Q: What is the starting design, and how does it sit on its target?

A: It is a 78-residue minibinder against a putative beta-lactamase-inhibitor-like PepSY-like domain-containing protein from Echinicola pacifica, possibly just one domain of it.

Target: MALGFSSLTSCDIEEVLTDSEIPAEIKSFITMHFPDHDILHAVKDKEGITKAYDIILEDNIQLEFNKNLEIISIDAMHKLPNEVVPENIRAYIAANFAGHTITEWEIEAGIQQIELENGIEIDFTLEGEFIKIKY

Starting binder: EEEEEEEEREERRKERRRMMMIVFPIIQFFHNLIKRVERKIEETSDERRRKRLEMIYKILLRYKNMAVKILRMLRKLR

The predicted pose of the binder on its target:
């Protein structure tokens, strides 16, 4: 197995962060929206522009932040807190998918993408206007 | 044909999520062990024992990091 280990050690574009190295803005986001969740792992992508920080929390929660420390992805296997999903999107789901919960939200390629607990994906504009459903 | 592609995508999604459900507890397990070792390092003043604890810490961190890489790869397979 020695040969396999050498290839694993050549990955130096990502930096694993200690607790003190995690930006305060990220810690504040976690304290506000996911209180009482320990940070299991934090990575900074040294070359990342849009996806610069990758955070793993307890309870199957994964977060991504851009280089400006703005949240761009929240992935959980359970209902997301209401305040992290824009109101227009929540209203659309309540009206068209009554009884379903939003478990993932992200901004990618200039749109907002959400996923429901049953795996249905729905695209919205950055302004919150419905685009399409991906079943 | 579109219906078959949608069914295949959903099957891959379910399998991906099952694998993530396996990997998350592994990450949590190593996190908890690492926290225990960190506390022991803080409590240890003997230099030789401290160095052994620091070596154990590095090994555990390496295994946790490997599990995290698997998790991140699984997310990309969406």
């Amino acid at each position: 197995m020695a040969l396999g280990f050498s290839s694993l050690t050549s990955c130096d574009i990502e930096e694993v962060l200690t607790d003190s190295e995690i930006p305060a803005e990220i810690k504040s986001f976690i304290t506000m929206h996911f209180p009482d969740h320990d940070i299991l792992h934090a990575v900074k992508d040294k070359e990342g522009i849009t996806k610069a920080y990758d955070i793993i929390l307890e309870d199957n929660i994964q977060l991504e932040f851009n280089k400006n420390l703005e949240i761009i992805s929240i992935d959980a296997m359970h209902k997301l807190p209401n305040e992290v999903v824009p109101e227009n999107i929540r209203a659309y789901i309540a009206a068209n998918f009554a009884g379903h919960t939003i478990t993932e939200w992200e901004i990618e390629a200039g749109i907002q993408q959400i996923e429901l607990e049953n795996g249905i994906e729905i695209d919205f504009t950055l302004e919150g206007e419905f685009i399409k459903i991906k079943y | 044909e579109e219906e078959e592609e949608e069914e295949e995508r959903e099957e891959r999604r379910k399998e991906r999520r099952r694998m993530m459900m396996i990997v998350f507890p592994i990450i949590q397990f190593f996190h908890n062990l690492i926290k225990r070792v960190e506390r022991k390092i803080e409590e240890t003043s003997d230099e030789r024992r401290r160095k052994r604890l620091e070596m154990i810490y590095k090994i555990l961190l390496r295994y946790k990091n490997m599990a995290v890489k698997i998790l991140r790869m699984l997310r990309k397979l969406r």

All structures and outcomes here come from structure prediction, with no measurement of binding.

Two binder helices lie against the target's strands and loops. The first sets Phe24 against target Ile56, Asn60 and Gln62, and its Arg17, Met20 and Met21 around target Met77. The second offers Arg72 and Arg75 to target Asp54, and the terminal Arg78 reaches target Glu104 and Glu106. Each candidate adds mutations to the best binder so far, called the parent, and is compared with it.

Q: What does R17H/N65F/V68I/R75K do?

A: It gives a predicted loss. Phe65 gains contact with target Val16 and His41, and His17 stays against target Met77. But Ile68 loses target Ile56, and Lys75 lacks the arginine's salt bridge to target Asp54. Binder Arg13 also parts from target Glu115, so the lost charge pairs may outweigh the added packing.

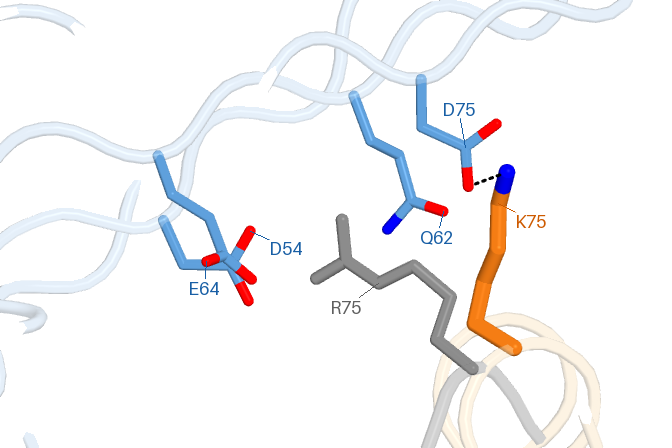
R75K near target Asp54, Gln62 and Asp75, with the old side chain gray, the new one orange and target residues blue. Each close-up shows one of several predicted models, with close polar atoms joined by dashes; a bond that most other predictions lack is treated as absent in the text.

Q: What about R13F/Q28K, in the first helix?

A: A predicted gain, making this the parent. Phe13 trades a salt bridge with target Glu115 for a broad contact with Glu115, Glu117, Asn118 and Gly119, while binder Arg16 takes over the charge pair. Lys28 turns a hydrogen bond with target Glu58 into a salt bridge. Both changes look suitable: a flat ring against a loop, and a positive charge beside an acid.

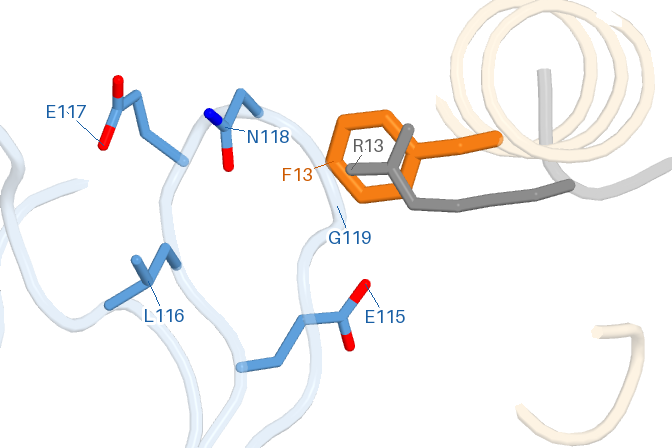
R13F beside target Glu115 through Gly119.

Q: And E10R/M21D?

A: This is a predicted gain and becomes the parent. Position 10 has no lasting target contact before or after, and Asp21 only grazes target Met77, where methionine rested. Binder Phe24 moves from target Ile56 and Gln62 toward Leu40 and Glu58. The contacts do not clearly explain the gain.

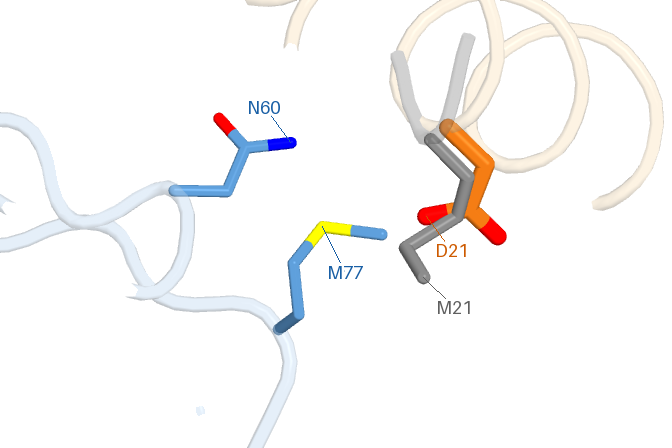
M21D near target Asn60 and Met77.

Q: How does F13V/R75Y fare?

A: The predicted loss is large. Valine seems too small to cover the target's Glu115 to Gly119 stretch as the ring does. Tyr75 stays against target Asp75 but drops the parent's hydrogen bond to target Gln62, and the binder shifts position.

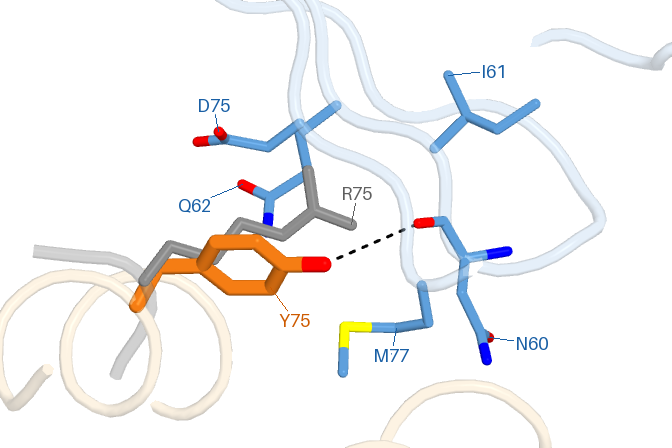
R75Y near target Gln62 and Asp75.

Q: What happens with R72E/R78A?

A: A large predicted loss, with no reliable placement of the binder. In the parent, Arg72 pairs with target Glu14 and Asp54, and Arg78 with target Glu104, Glu115 and Glu121. Reversing one charge and removing the other probably leaves the binder poorly matched to both acidic patches.

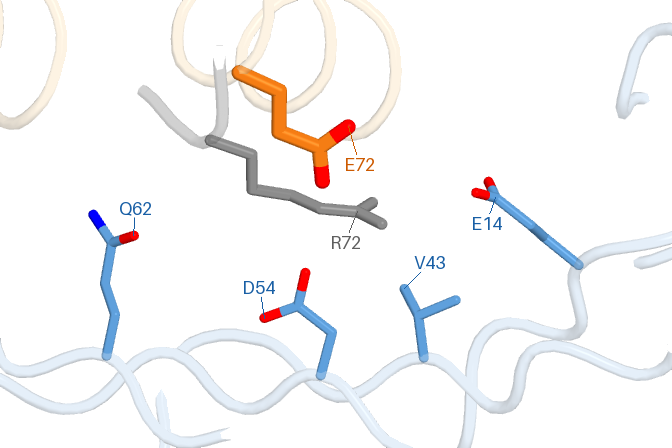
R72E near target Glu14 and Asp54.

Q: What comes of R17I/M20Q/H31W/R75L?

A: It brings a large predicted loss. Ile17 still touches target Met77 but cannot keep arginine's bonds to Thr103 and Glu115. Gln20 trades a backbone hydrogen bond with target Asn60 for contact with Met77, and Leu75 leaves the target. Trp31 spreads over target Asp38 and Leu40, apparently without compensating, and the pose changes.

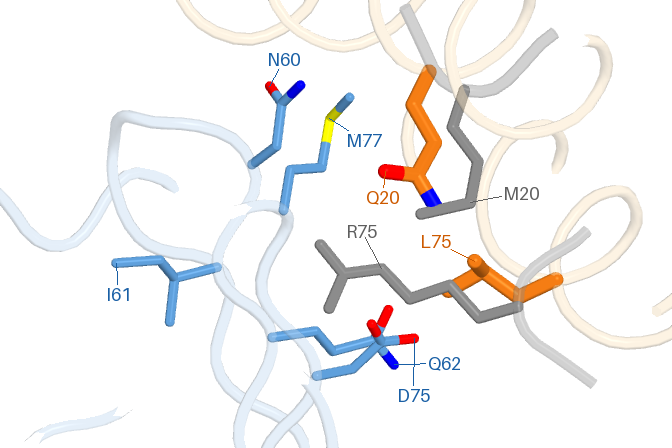
R75L and M20Q near target Asn60, Gln62, Asp75 and Met77.

Q: And R17I/R75Y?

A: The prediction is a large loss. Ile17 gives up the hydrogen bond to target Thr103 and the salt bridge to Glu115, while Tyr75 gives up target Gln62. Each mutation also removes a positive charge facing an acidic surface. Both have appeared in other losing candidates, but neither is tested alone.

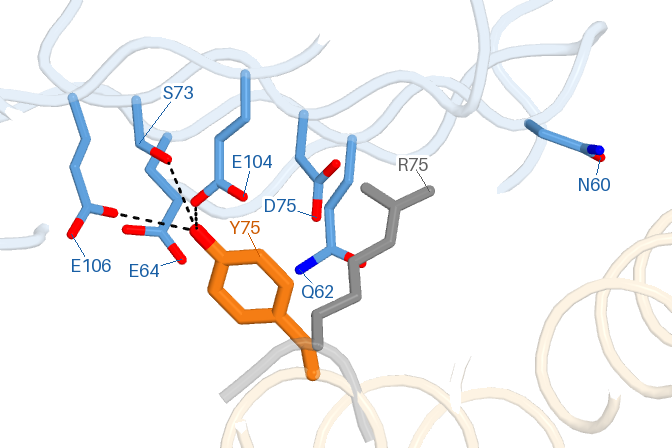
R75Y near target Gln62, Glu64 and Asp75.

Q: What is the result of R9Q/M20N/L71V/R78Y?

A: A large predicted loss, with the binder displaced. Gln9 keeps a hydrogen bond to the backbone of target Gly119 but loses Lys134. Asn20 loses the backbone bond to target Asn60, and Val71, like the leucine, makes little contact. Tyr78 abandons the target's Glu104, Glu115 and Glu121, plausibly the costliest change.

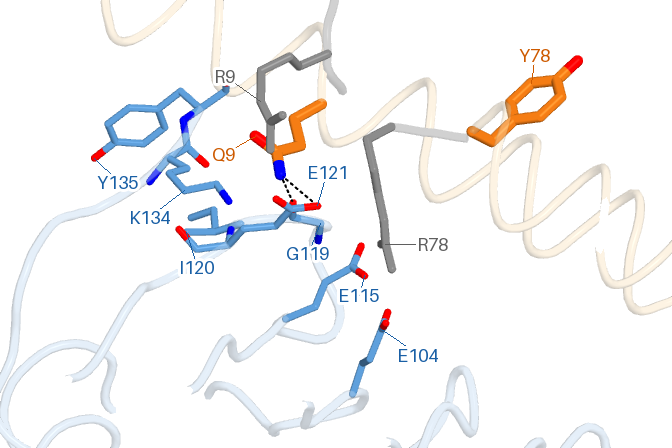
R9Q and R78Y near target Glu104, Glu115, Gly119, Glu121 and Lys134.

Q: How about R16H/N65V?

A: The pair produces a large predicted loss. His16, shorter than arginine and mostly uncharged, loses the salt bridge to target Glu115. Val65 cannot make asparagine's hydrogen bond to target His41 and only brushes it and Val16. Binder Glu6, Arg9 and Phe13 also shed contacts, suggesting that the first helix loosens.

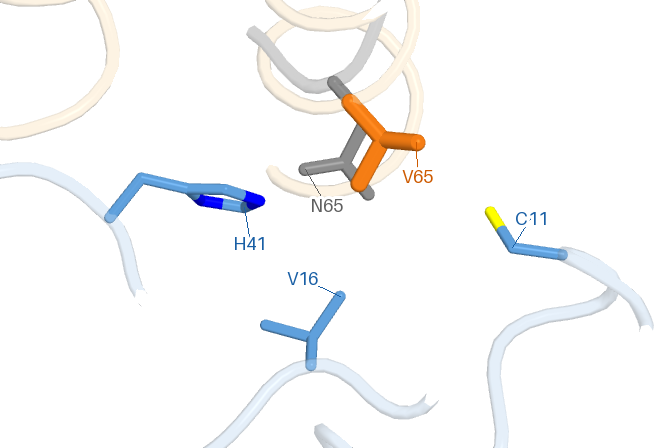
N65V near target Val16 and His41.

Q: What does R17F/R78D give?

A: A large predicted loss, and the binder's position becomes uncertain. Both original arginines pair with target Glu115. Phe17 cannot replace that interaction or the hydrogen bond to target Thr103, and Asp78 would probably be repelled by the target's glutamate cluster.

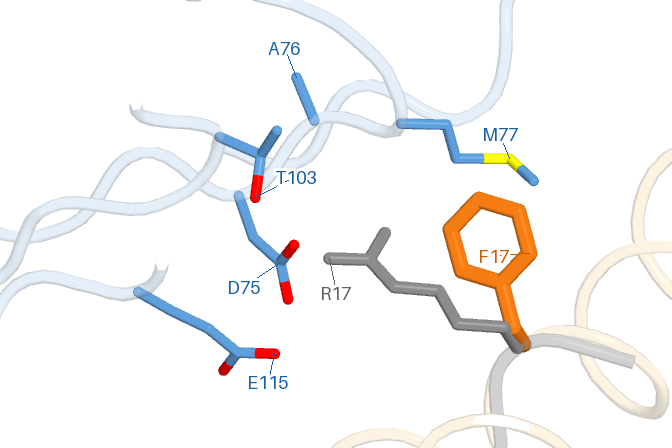
R17F near target Met77, Thr103 and Glu115.

Q: And R75M/R78K?

A: Here there is a predicted loss. Met75 lies against target Gln62 without hydrogen bonding to it. Lys78 keeps target Glu104 and Glu115 but misses Glu121. Arginine's broad charged tip may span that cluster better than lysine's single amine.

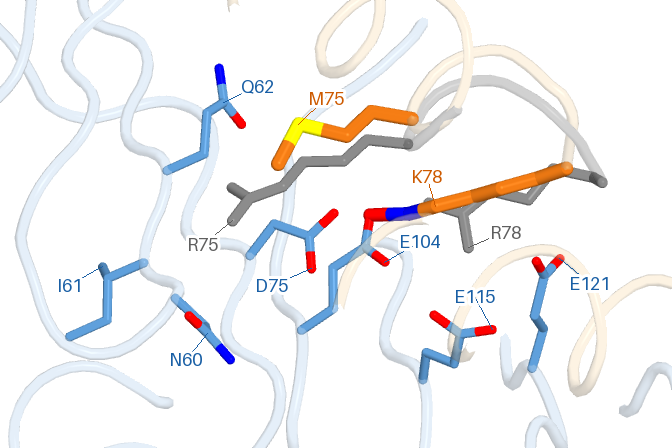
R75M and R78K near target Gln62, Glu104, Glu115 and Glu121.

Q: What follows from E6D/F24E?

A: A predicted loss, with a shifted pose. The shorter Asp6 loses target Tyr135. Glu24 still touches target Leu40 and Glu58 and hydrogen bonds to the backbone of Asp59 and Asn60. However, it brings a negative charge close to Asp59, which likely suits this site less than the neutral ring.

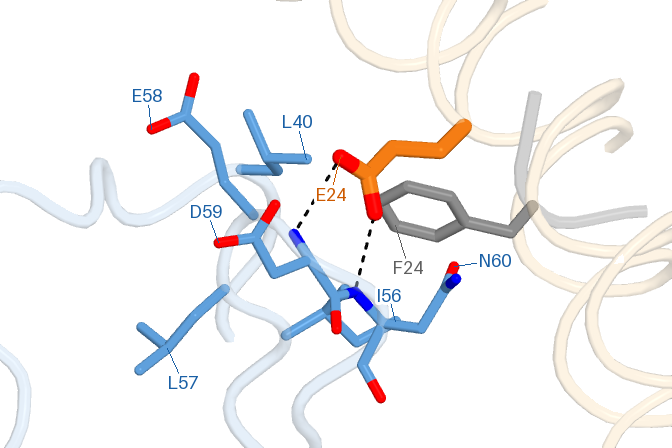
F24E near target Leu40, Glu58, Asp59 and Asn60.

Q: What about D21Q/R75I?

A: The prediction is essentially unchanged, so the parent stays. Gln21 makes fuller contact with target Met77. Ile75 rests against target Gln62 and Asp75 without arginine's hydrogen bond, suggesting that this bond is dispensable and cannot by itself explain the earlier losses.

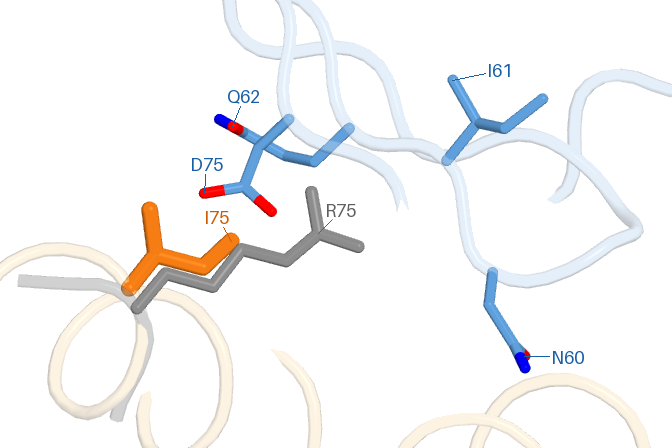
R75I near target Gln62 and Asp75.

Q: How does H31Y/K64R/N65Y/V68A turn out?

A: It yields a predicted gain and is the new parent. Tyr65 replaces a hydrogen bond to target His41 with one to Glu14, and lies across Glu14, Val16, His41 and Val43. Arg64 keeps its bond to the backbone of target Leu40 and adds one to His41. Tyr31 stays against Leu40 but loses histidine's backbone bond. Ala68 gives up target Ile56, which binder Phe24 and Leu71 now touch. Fuller coverage around His41 may explain the gain, though no mutation is isolated.

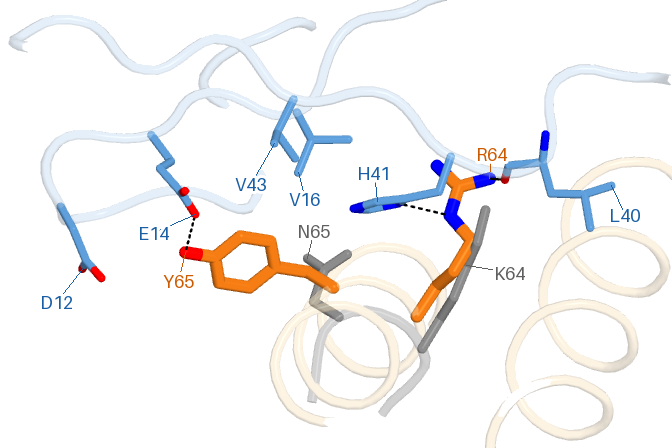
N65Y and K64R near target Glu14, Val16, Leu40, His41 and Val43.

Q: What does F24E/R64H do to this parent?

A: It leads to a predicted loss. Glu24 bonds to the backbone of target Asp59 but gives up the ring's contacts with Leu40, Ile56 and Glu58. His64 keeps the backbone bond to target Leu40 and loses the bond to His41. Glutamate again looks a poor substitute for the ring.

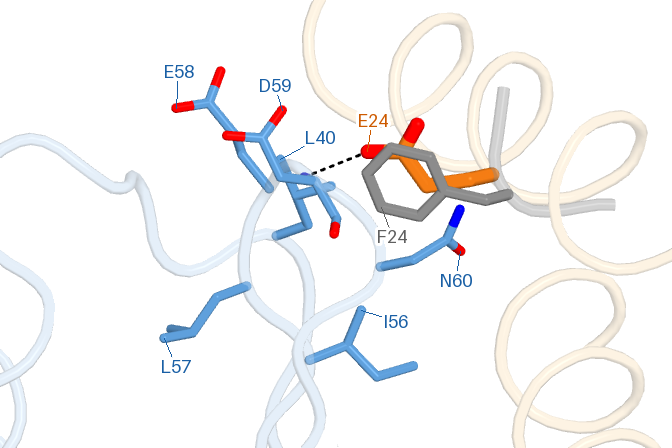
F24E near target Leu40, Ile56, Glu58 and Asp59.

Q: And R16M/F24R/L71I/K76A?

A: A large loss is predicted, with no dependable pose. In the parent, Phe24 and Leu71 both cover target Ile56, while Arg16 and Lys76 pair with target Glu115 and Glu64. Disturbing that hydrophobic patch while removing both charges may be too much, even though Ala76 also removes a possible repulsion from target Lys51.

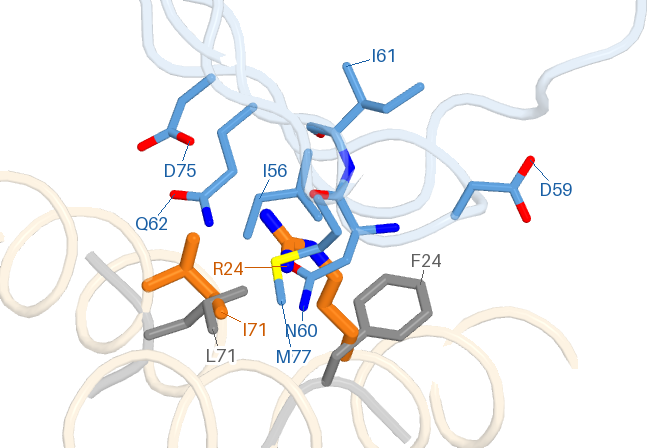
F24R and L71I, laid onto the parent's pose, near target Ile56, Asn60 and Gln62.

Q: How does R16A/R50N/K58R/R75K compare?

A: There is no appreciable predicted change, and the parent is kept. Ala16 loses the salt bridge to target Glu115, so that bridge alone is unlikely to explain the other losses involving position 16. Position 50 stays out of contact, and Arg58 lets go of target Leu8. Lys75 loses the hydrogen bond to target Gln62 but pairs with Glu104 as well as Glu64, perhaps compensating.

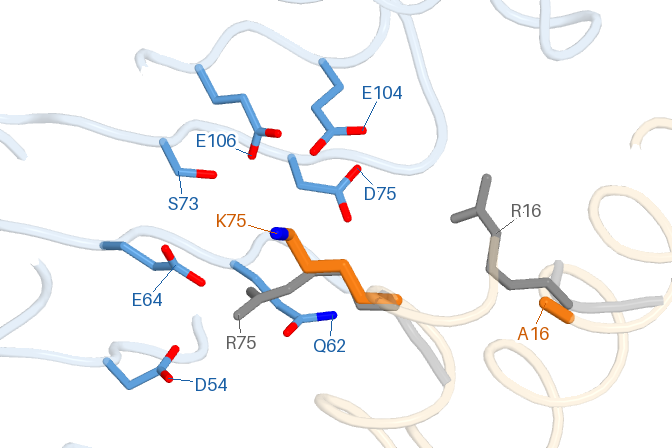
R75K and R16A, with target Gln62, Glu64, Asp75 and Glu104 drawn.

Q: What about D21E/E54P?

A: The prediction stays level, and nothing is carried forward. The longer Glu21 reaches target Met77 more fully, while binder position 54 has no stable target contact either way. Proline usually strains a helix, but no net cost shows here.

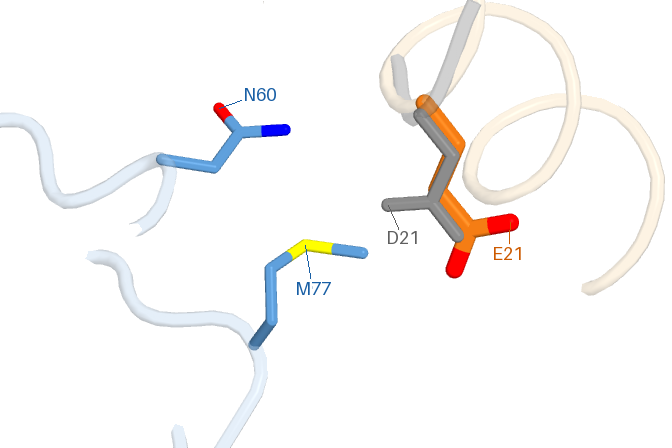
D21E near target Asn60 and Met77.

Q: And R62W/R75H?

A: Predicted to be about even, it leaves the parent in place. Binder position 62 stays clear of the target. His75 exchanges arginine's bonds to target Gln62 and Glu64 for a hydrogen bond to target Asp75, which may be an adequate replacement.

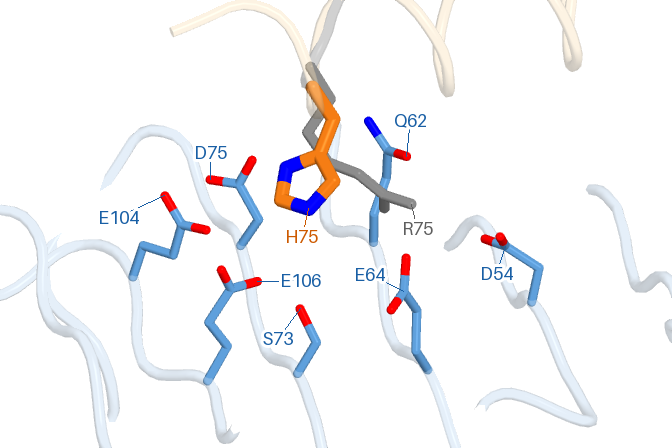
R75H near target Gln62, Glu64 and Asp75.

Q: Which design is best overall?

A: The one combining R13F/Q28K, E10R/M21D and H31Y/K64R/N65Y/V68A. It shows a large predicted gain over the start, and its interface is modelled with confidence.

Final binder: EEEEEEEERRERFKERRRMMDIVFPIIKFFYNLIKRVERKIEETSDERRRKRLEMIYKILLRYRYMAAKILRMLRKLR

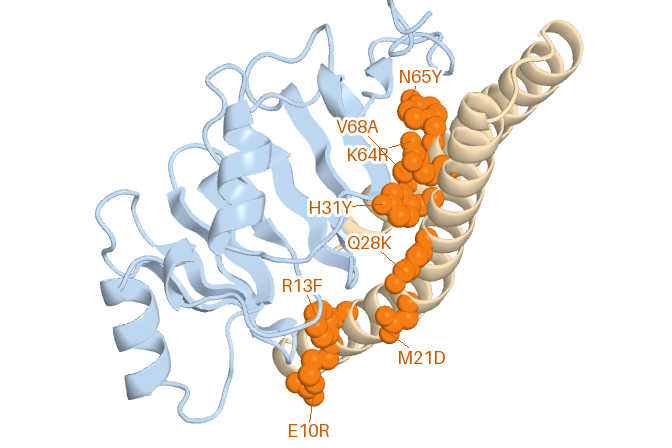
The final complex, with the target pale blue, the binder pale orange and side chains that differ from the start as orange spheres.

Q: What does this target want from a binder?

A: The predictions favor aromatic contacts surrounded by positive charge, though mutations always come in groups, so individual roles are inferred. The favored rings are Phe13 against the target's Glu115 to Gly119 stretch, Phe24 over target Leu40 and Ile56, and Tyr65 across target Val16, His41 and Val43, within bonding reach of Glu14. Binder Tyr31, Arg64 and a small Ala68 accompany them around target Leu40 and His41.

The favored charges are Arg17 near target Met77 and Thr103, Lys28 at target Glu58, Arg72 at target Glu14 and Asp54, and Arg78 at target Glu104, Glu115 and Glu121. Every candidate replacing Arg17, Phe24 or Arg78 is a predicted loss.

Binder position 21 accepts aspartate, glutamate or glutamine. Position 75 accepts isoleucine, lysine or histidine in some combinations, while tyrosine, leucine and methionine appear there only in predicted losses. The predictions argue against acids at binder positions 24, 72 and 78, against shrinking Phe13, and against removing several positive charges that face the target at once.